The target is a YlxR domain-containing protein from Bacillota, possibly just one domain of it: MKRKKIPMRMCIGCREMKPKNELIRIVKTPDNNVEIDPTGKKSGRGAYVCKNDKCIEASMKENQLSKALDINVTKEIVSKIKEELSNL

The starting binder is a nanobody (VHH) of 116 residues: QLQLVESGGGLVQAGGSLRLSCTASGSTYNMGWFRQGPGKEREFVAYISGSGRYTYYADSVKGRFTISRDNAKNTLYLQMNSLKSEDTAVYYCAAEDSRDDPEMVWGKGTRVTVSS

Co-folded model of the target and the binder:
């Protein structure tokens, strides 16, 4: 079935496929820095999370960022990302 | 374009085991398994990072299923033990097709039927 394609990504919180524009992107840059990418324009591997508190909380548990980005993301970095998400 | 072919599905008695395979036509990054049971929506089963270092499982399969990969063969596996009738589904291989901004590519699926 052909239809107009909206880019889809998996939310690491709920593990459901969602339109990319409904998600917040967290990026591993080429220098292995982990940052929030509000515009989607940063280079690097992205991990995606729904824009709701449930999925944000789930994404910060069980080492989900490391699993998605294939790099060790320390607890300190996870805490920084969670704080930054609360300020959006 | 990247293509995924699943194999290993079949009919198995409850409590039994099956091993699913998925061969990719080229290099992949993160990969996973999803499934769709009769009359149900597709649901997540398991995920493995591109290096194979990190894995994640749906609660319903933890302790029973093991995801693994052989990057030299571009092949993803799902070892399914202690199978239950609730595991009856078409199992789909999924893979990210690029490193930076991947789309998820899907296989055609392989059917698993668990009889009681």
């Amino acid at each position: 079935m052909k239809r107009k394609k909206i880019p889809m990504r998996m939310c690491i919180g709920c593990r459901e496929m969602k339109p990319k524009n409904e998600l917040i992107r967290i990026v591993k840059t080429p220098d292995n820095n982990v940052e929030i990418d509000p515009t989607g324009k940063k280079s690097g591997r992205g991990a995606y999370v729904c824009k709701n508190d449930k999925c944000i909380e789930a994404s910060m548990k069980e080492n989900q960022l490391s699993k998605a980005l294939d790099i060790n993301v320390t607890k300190e970095i996870v805490s920084k990302i969670k704080e930054e998400l609360s300020n959006l | 374009q990247l293509q995924l072919v699943e194999s290993g599905g079949g009919l198995v008695q409850a409590g039994g085991s099956l091993r699913l395979s998925c061969t990719a036509s080229g290099s992949t990054y993160n990969m996973g398994w999803f499934r769709q049971g009769p009359g149900k929506e597709r649901e997540f089963v398991a995920y493995i990072s591109g290096s194979g270092r990190y894995t994640y499982y749906a609660d319903s399969v933890k302790g029973r299923f093991t995801i693994s990969r052989d990057n030299a063969k571009n092949t993803l596996y799902l070892q399914m033990n202690s199978l239950k009738s609730e595991d009856t589904a078409v199992y789909y291989c999924a893979a990210e097709d690029s490193r930076d901004d991947p789309e998820m590519v899907w296989g055609k699926g392989t059917r698993v039927t668990v009889s009681s």

The site on the target is rich in positive charge, including Arg9, Arg15, Lys20, Arg25, Arg45 and Lys67. Its Met10 and Met17 offer greasy surface, and a helix leads into a loop carrying Asp70. Residues are numbered sequentially along each chain, not by an antibody scheme. Nothing here is measured: every structure and outcome is a prediction. Each candidate is made from, and compared with, the best design so far, called the reference.

What does Y54H + T55D do? Binder Tyr54 lies against target Ser66, Lys67, Asp70 and Ile71 and hydrogen-bonds to the Asn72 backbone, while binder Thr55 only grazes Lys67. The candidate underperforms badly in silico. It cannot be placed reliably on the target, so neither mutation can be singled out.

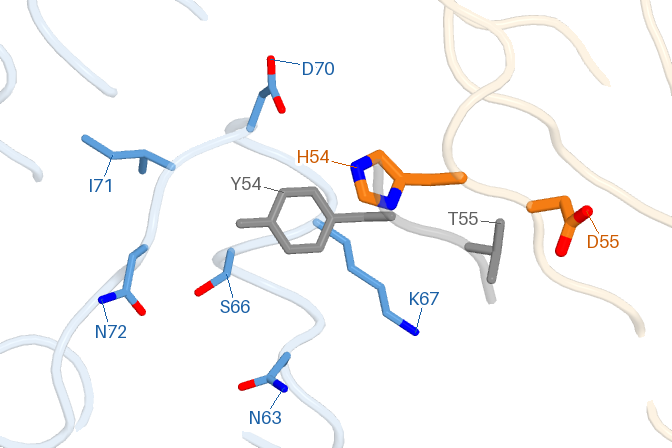
Y54H + T55D, with old side chains in gray, new ones in orange and target residues, including Lys67 and Asp70, in blue. In every panel, a dashed line is a polar contact in that particular model; the description keeps to bonds found in a majority of the models.

How does Y47W + R99E fare? Binder Tyr47 rests on target Met10, and binder Arg99 bonds through its backbone to target Arg45. The pair outperforms the start in silico and becomes the reference. Trp47 keeps the Met10 contact, and Glu99 lies against Arg45 in a salt bridge. Binder Phe44 also reaches Met10, and binder Asp100 pairs with target Arg25. A broader ring or better-matched charges could explain the gain.

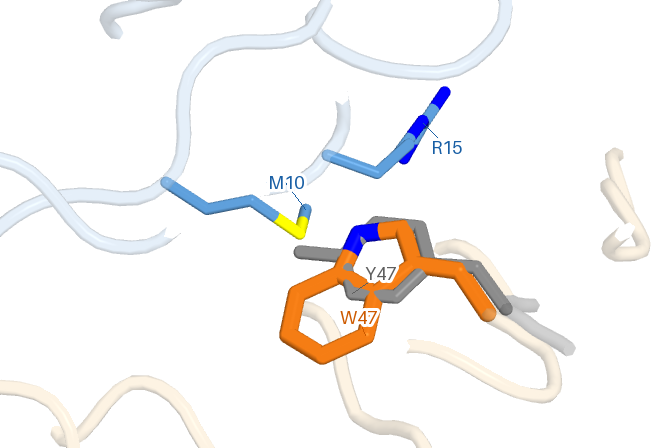
Y47W beside target Met10 and Arg15.

What if W47Y restores the smaller ring against target Met10? This underperforms in silico. Tyrosine still touches the methionine, but the comparison isolates a benefit from tryptophan, probably because it covers more of that nonpolar side chain.

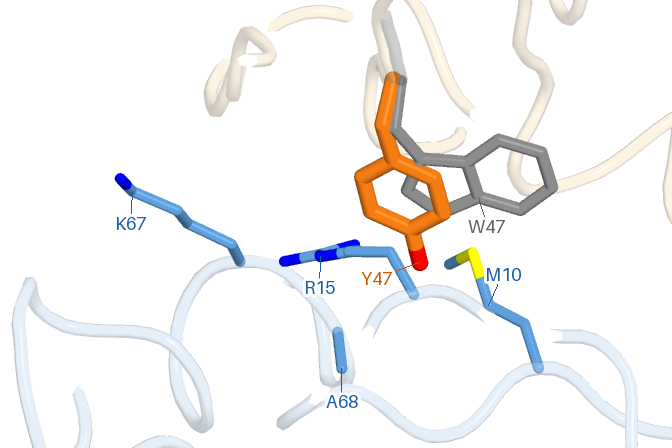
W47Y with target Met10, Arg15, Lys67 and Ala68.

What comes of S49H + D100Q? Binder Ser49 hydrogen-bonds to target Asp70, and binder Asp100 pairs with target Arg25 and touches Ser43. In silico, the candidate underperforms. His49 meets Asp70 without the bond, and Gln100 rests on target Gly44 without the salt bridge. Despite new links to target Arg45, the backbones of binder Gly50 and Ser51 release Asp70. Histidine may crowd that loop, though either mutation could be responsible.

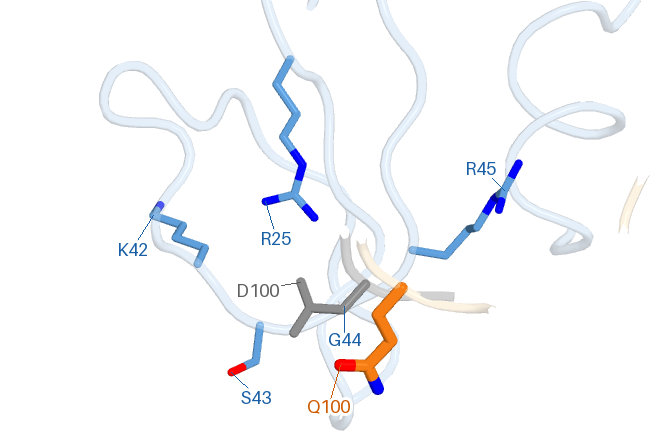
D100Q near target Arg25, Ser43 and Gly44.

Does Y29Q matter, given that binder Tyr29 only brushes target Arg45? The candidate is about level in silico, and tyrosine stays. Glutamine makes the same glancing contact, suggesting that neither side chain contributes much here.

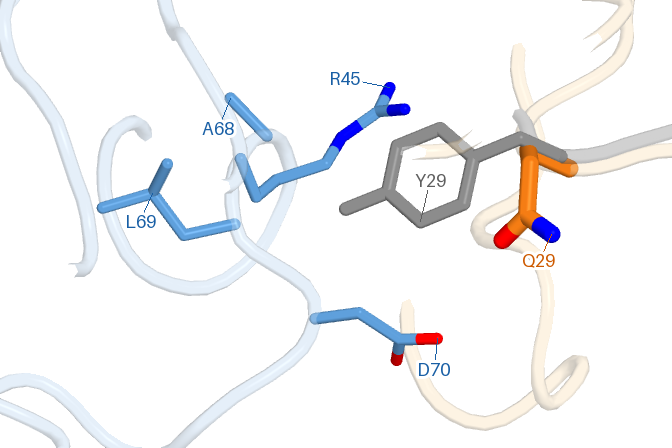
Y29Q with target Arg45, Leu69 and Asp70.

What happens when E99W replaces the glutamate paired with target Arg45? The result underperforms in silico. Trp99 spreads over target Lys28, Gly44 and Arg45, and binder Glu96 takes up the pairing with Arg45. However, binder Asp100 and Glu103 lose their salt bridges to target Arg25 and Arg9, so the added bulk may unsettle this acidic loop.

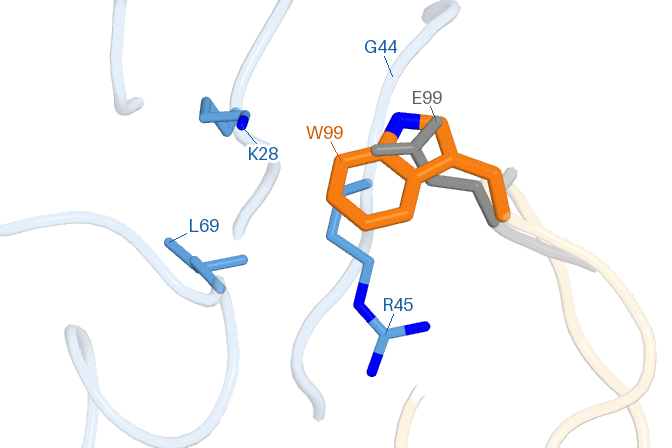
E99W beside target Lys28, Gly44 and Arg45.

How about Y56H? Binder Tyr56 sits against target Arg15, Gln64 and Lys67, hydrogen-bonding to Gln64. Histidine outperforms it in silico and is carried forward. His56 still lies against Arg15 and Lys67, and now bonds to both Gln64 and Lys67. A compact ring with two nitrogens seems well suited to these polar neighbors.

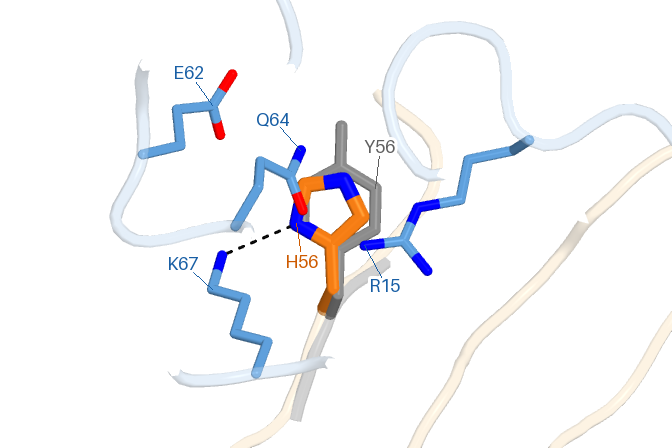
Y56H among target Arg15, Gln64 and Lys67.

Where does E99D + M104W lead? Binder Glu99 pairs with target Arg45, and binder Met104 touches target Met17. This candidate underperforms by a wide margin in silico. Asp99 keeps the salt bridge and Trp104 reaches both target Met10 and Met17, but binder Glu103 loses its pairing with target Arg9. The large ring might displace its neighbor, although the shorter acid could also be at fault.

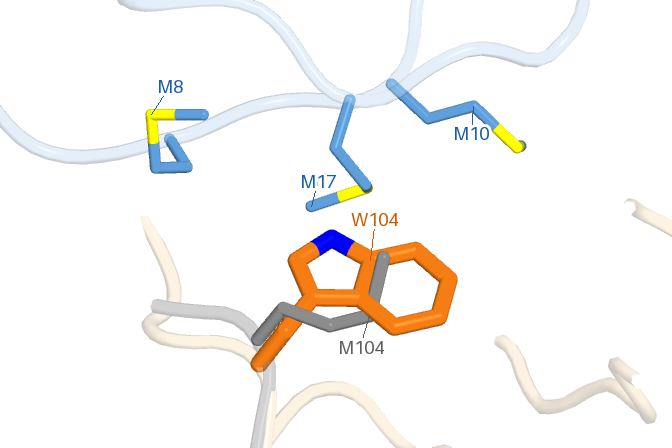
M104W with target Met8, Met10 and Met17.

Can D97G make a difference, when binder Asp97 has no lasting contact with the target? It outperforms in silico and joins the reference. The Gly97 backbone bonds to target Arg45, while binder Tyr29 settles against target Arg45 and Asp70 and bonds to the Leu69 backbone. Binder Glu99 and Asp100 give up their salt bridges. Glycine's flexibility plausibly lets the loop adopt a better-fitting shape.

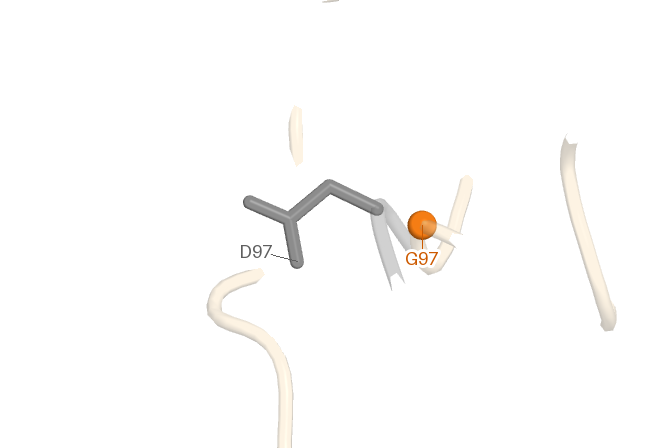
D97G, with no target residue close enough to be drawn.

What does Y54I do to the binder tyrosine that spans target Ser66, Lys67, Asp70, Ile71 and Asn72? The candidate heavily underperforms in silico. Isoleucine reaches only Lys67, and binder Tyr29 and Asn30 lose their bonds to the target backbone. A short, branched side chain apparently cannot replace the broad ring and its hydroxyl.

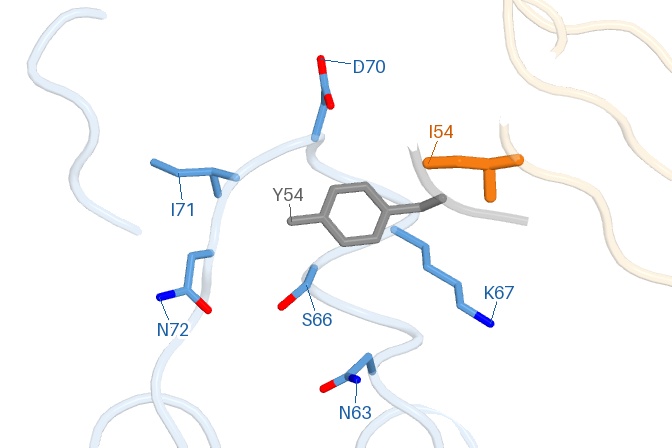
Y54I beside target Ser66, Lys67, Asp70, Ile71 and Asn72.

And P102W, at a binder proline resting on target Arg45? Performance in silico is essentially unchanged, so proline remains. Trp102 touches target Arg9 and Arg45 and makes a backbone bond to Arg9, but binder Thr55, Ser98 and Asp101 lose backbone bonds. Gains and losses may cancel.

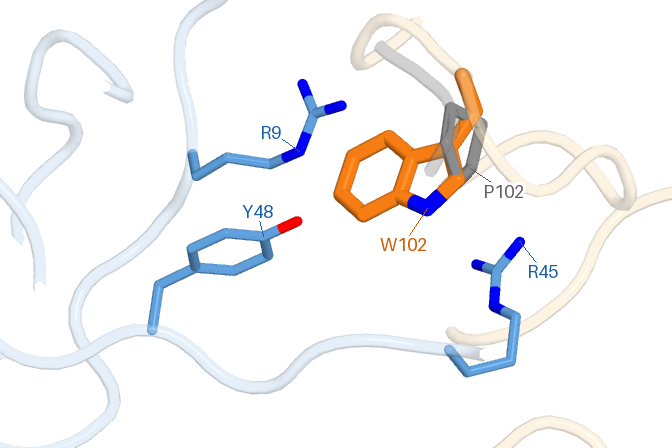
P102W with target Arg9, Arg45 and Tyr48.

How does H56Q compare, replacing the ring that contacts target Arg15, Gln64 and Lys67? It underperforms sharply in silico. Gln56 keeps only a hydrogen bond to Arg15, while binder Phe44 leaves target Met10 and binder Thr55 loses its bond to Lys67. A flexible amide probably supports this patch less well than a ring.

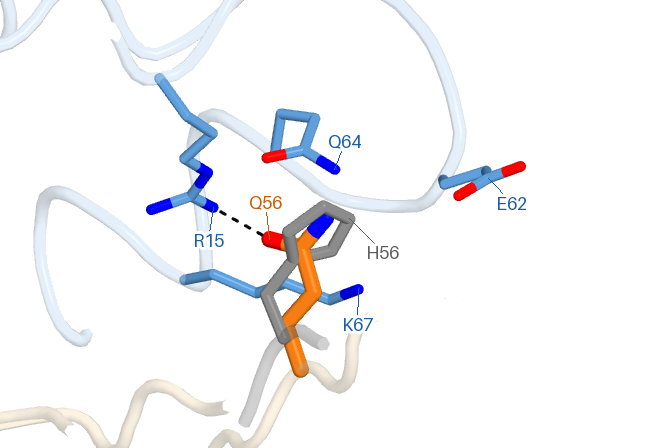
H56Q among target Arg15, Gln64 and Lys67.

What is the effect of S49I + E99A? Binder Ser49 bonds to target Asp70, and the backbone of binder Glu99 to target Arg45. Together the mutations underperform in silico. Ile49 touches Asp70 but has no hydroxyl to offer it, and Ala99 makes no stable contact. Placing a greasy group against a charge is a likely cost, though the two effects cannot be separated.

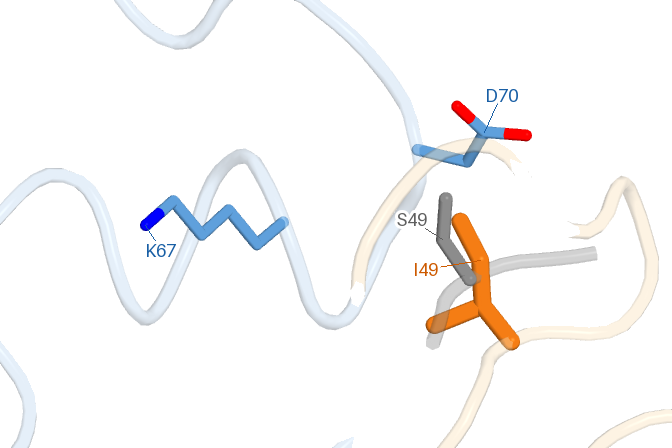
S49I beside target Lys67 and Asp70.

What about H56N, at the histidine lying against target Arg15 and Lys67? Asparagine underperforms in silico. It bonds to target Gln64 and touches Lys67, but loses Arg15 and the Lys67 hydrogen bond. It appears to mimic part of histidine's polarity without supplying its surface.

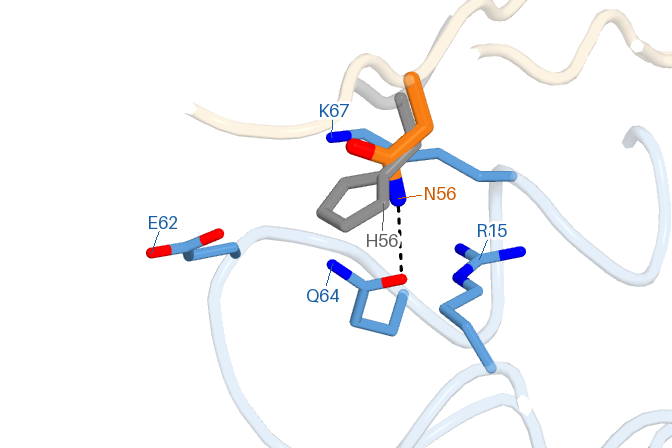
H56N with target Arg15, Gln64 and Lys67.

How does H56Y fare now, undoing the histidine that bonds to target Gln64 and Lys67? The reversal underperforms in silico. Tyrosine touches both, along with target Arg15, but bonds to none of them. This suggests that the position rewards a ring combined with well-placed polar atoms.

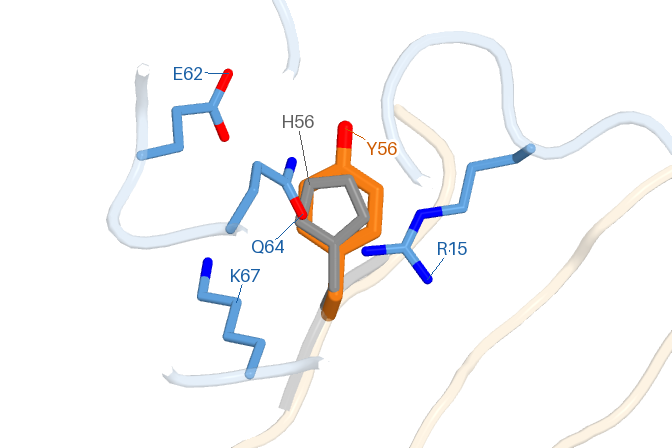
H56Y near target Arg15, Gln64 and Lys67.

What follows from Y29G, now that binder Tyr29 touches target Arg45 and Asp70 and bonds to Leu69? The candidate roughly matches the reference in silico and is not adopted. Gly29 only skims Arg45, and binder residues 97 to 99 lose their backbone bonds to it, while binder Phe34 gains target Met10. The contacts do not explain why so much loss costs so little.

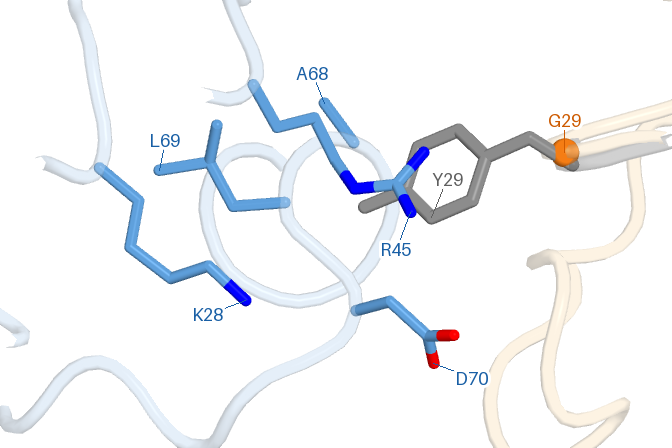
Y29G with target Arg45, Leu69 and Asp70.

The best design overall carries Y47W + Y56H + D97G + R99E. It far outperforms the start in silico, and its interface is predicted with confidence. Its sequence is: QLQLVESGGGLVQAGGSLRLSCTASGSTYNMGWFRQGPGKEREFVAWISGSGRYTHYADSVKGRFTISRDNAKNTLYLQMNSLKSEDTAVYYCAAEGSEDDPEMVWGKGTRVTVSS

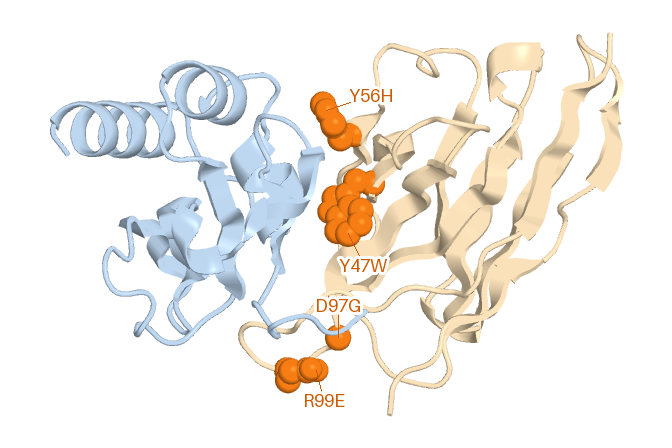
The final complex, with the target in pale blue, the binder in pale orange and side chains that differ from the start as orange spheres.

The predictions favor a binder with three well-matched rings: Trp47 over target Met10, Tyr54 along the target stretch from Ser66 to Asn72, and His56 among target Arg15, Gln64 and Lys67. Around target Asp70, they appear to favor the small hydrogen-bonding run of binder Ser49, Gly50 and Ser51, although Ser49 is only ever changed alongside another residue.

In the binder's long loop, they favor glycine at 97 within an otherwise largely acidic stretch. Binder Glu96 pairs with target Arg45, Asp101 with target Arg9 and Lys20, and Glu103 with Arg9, while binder Met104 and Trp106 cover target Met17. Glutamate beats tryptophan at 99, but its advantage over the original arginine is not isolated. Binder positions 29 and 102 tolerate the replacements tried, without gain.

The changes to avoid, by these predictions, are removing Tyr54, shrinking Trp47, and swapping His56 for an amide or tyrosine. Larger residues at binder positions 49 and 104 are also suspect. Extra surface contact tends not to pay when it comes at the expense of neighboring hydrogen bonds and salt bridges.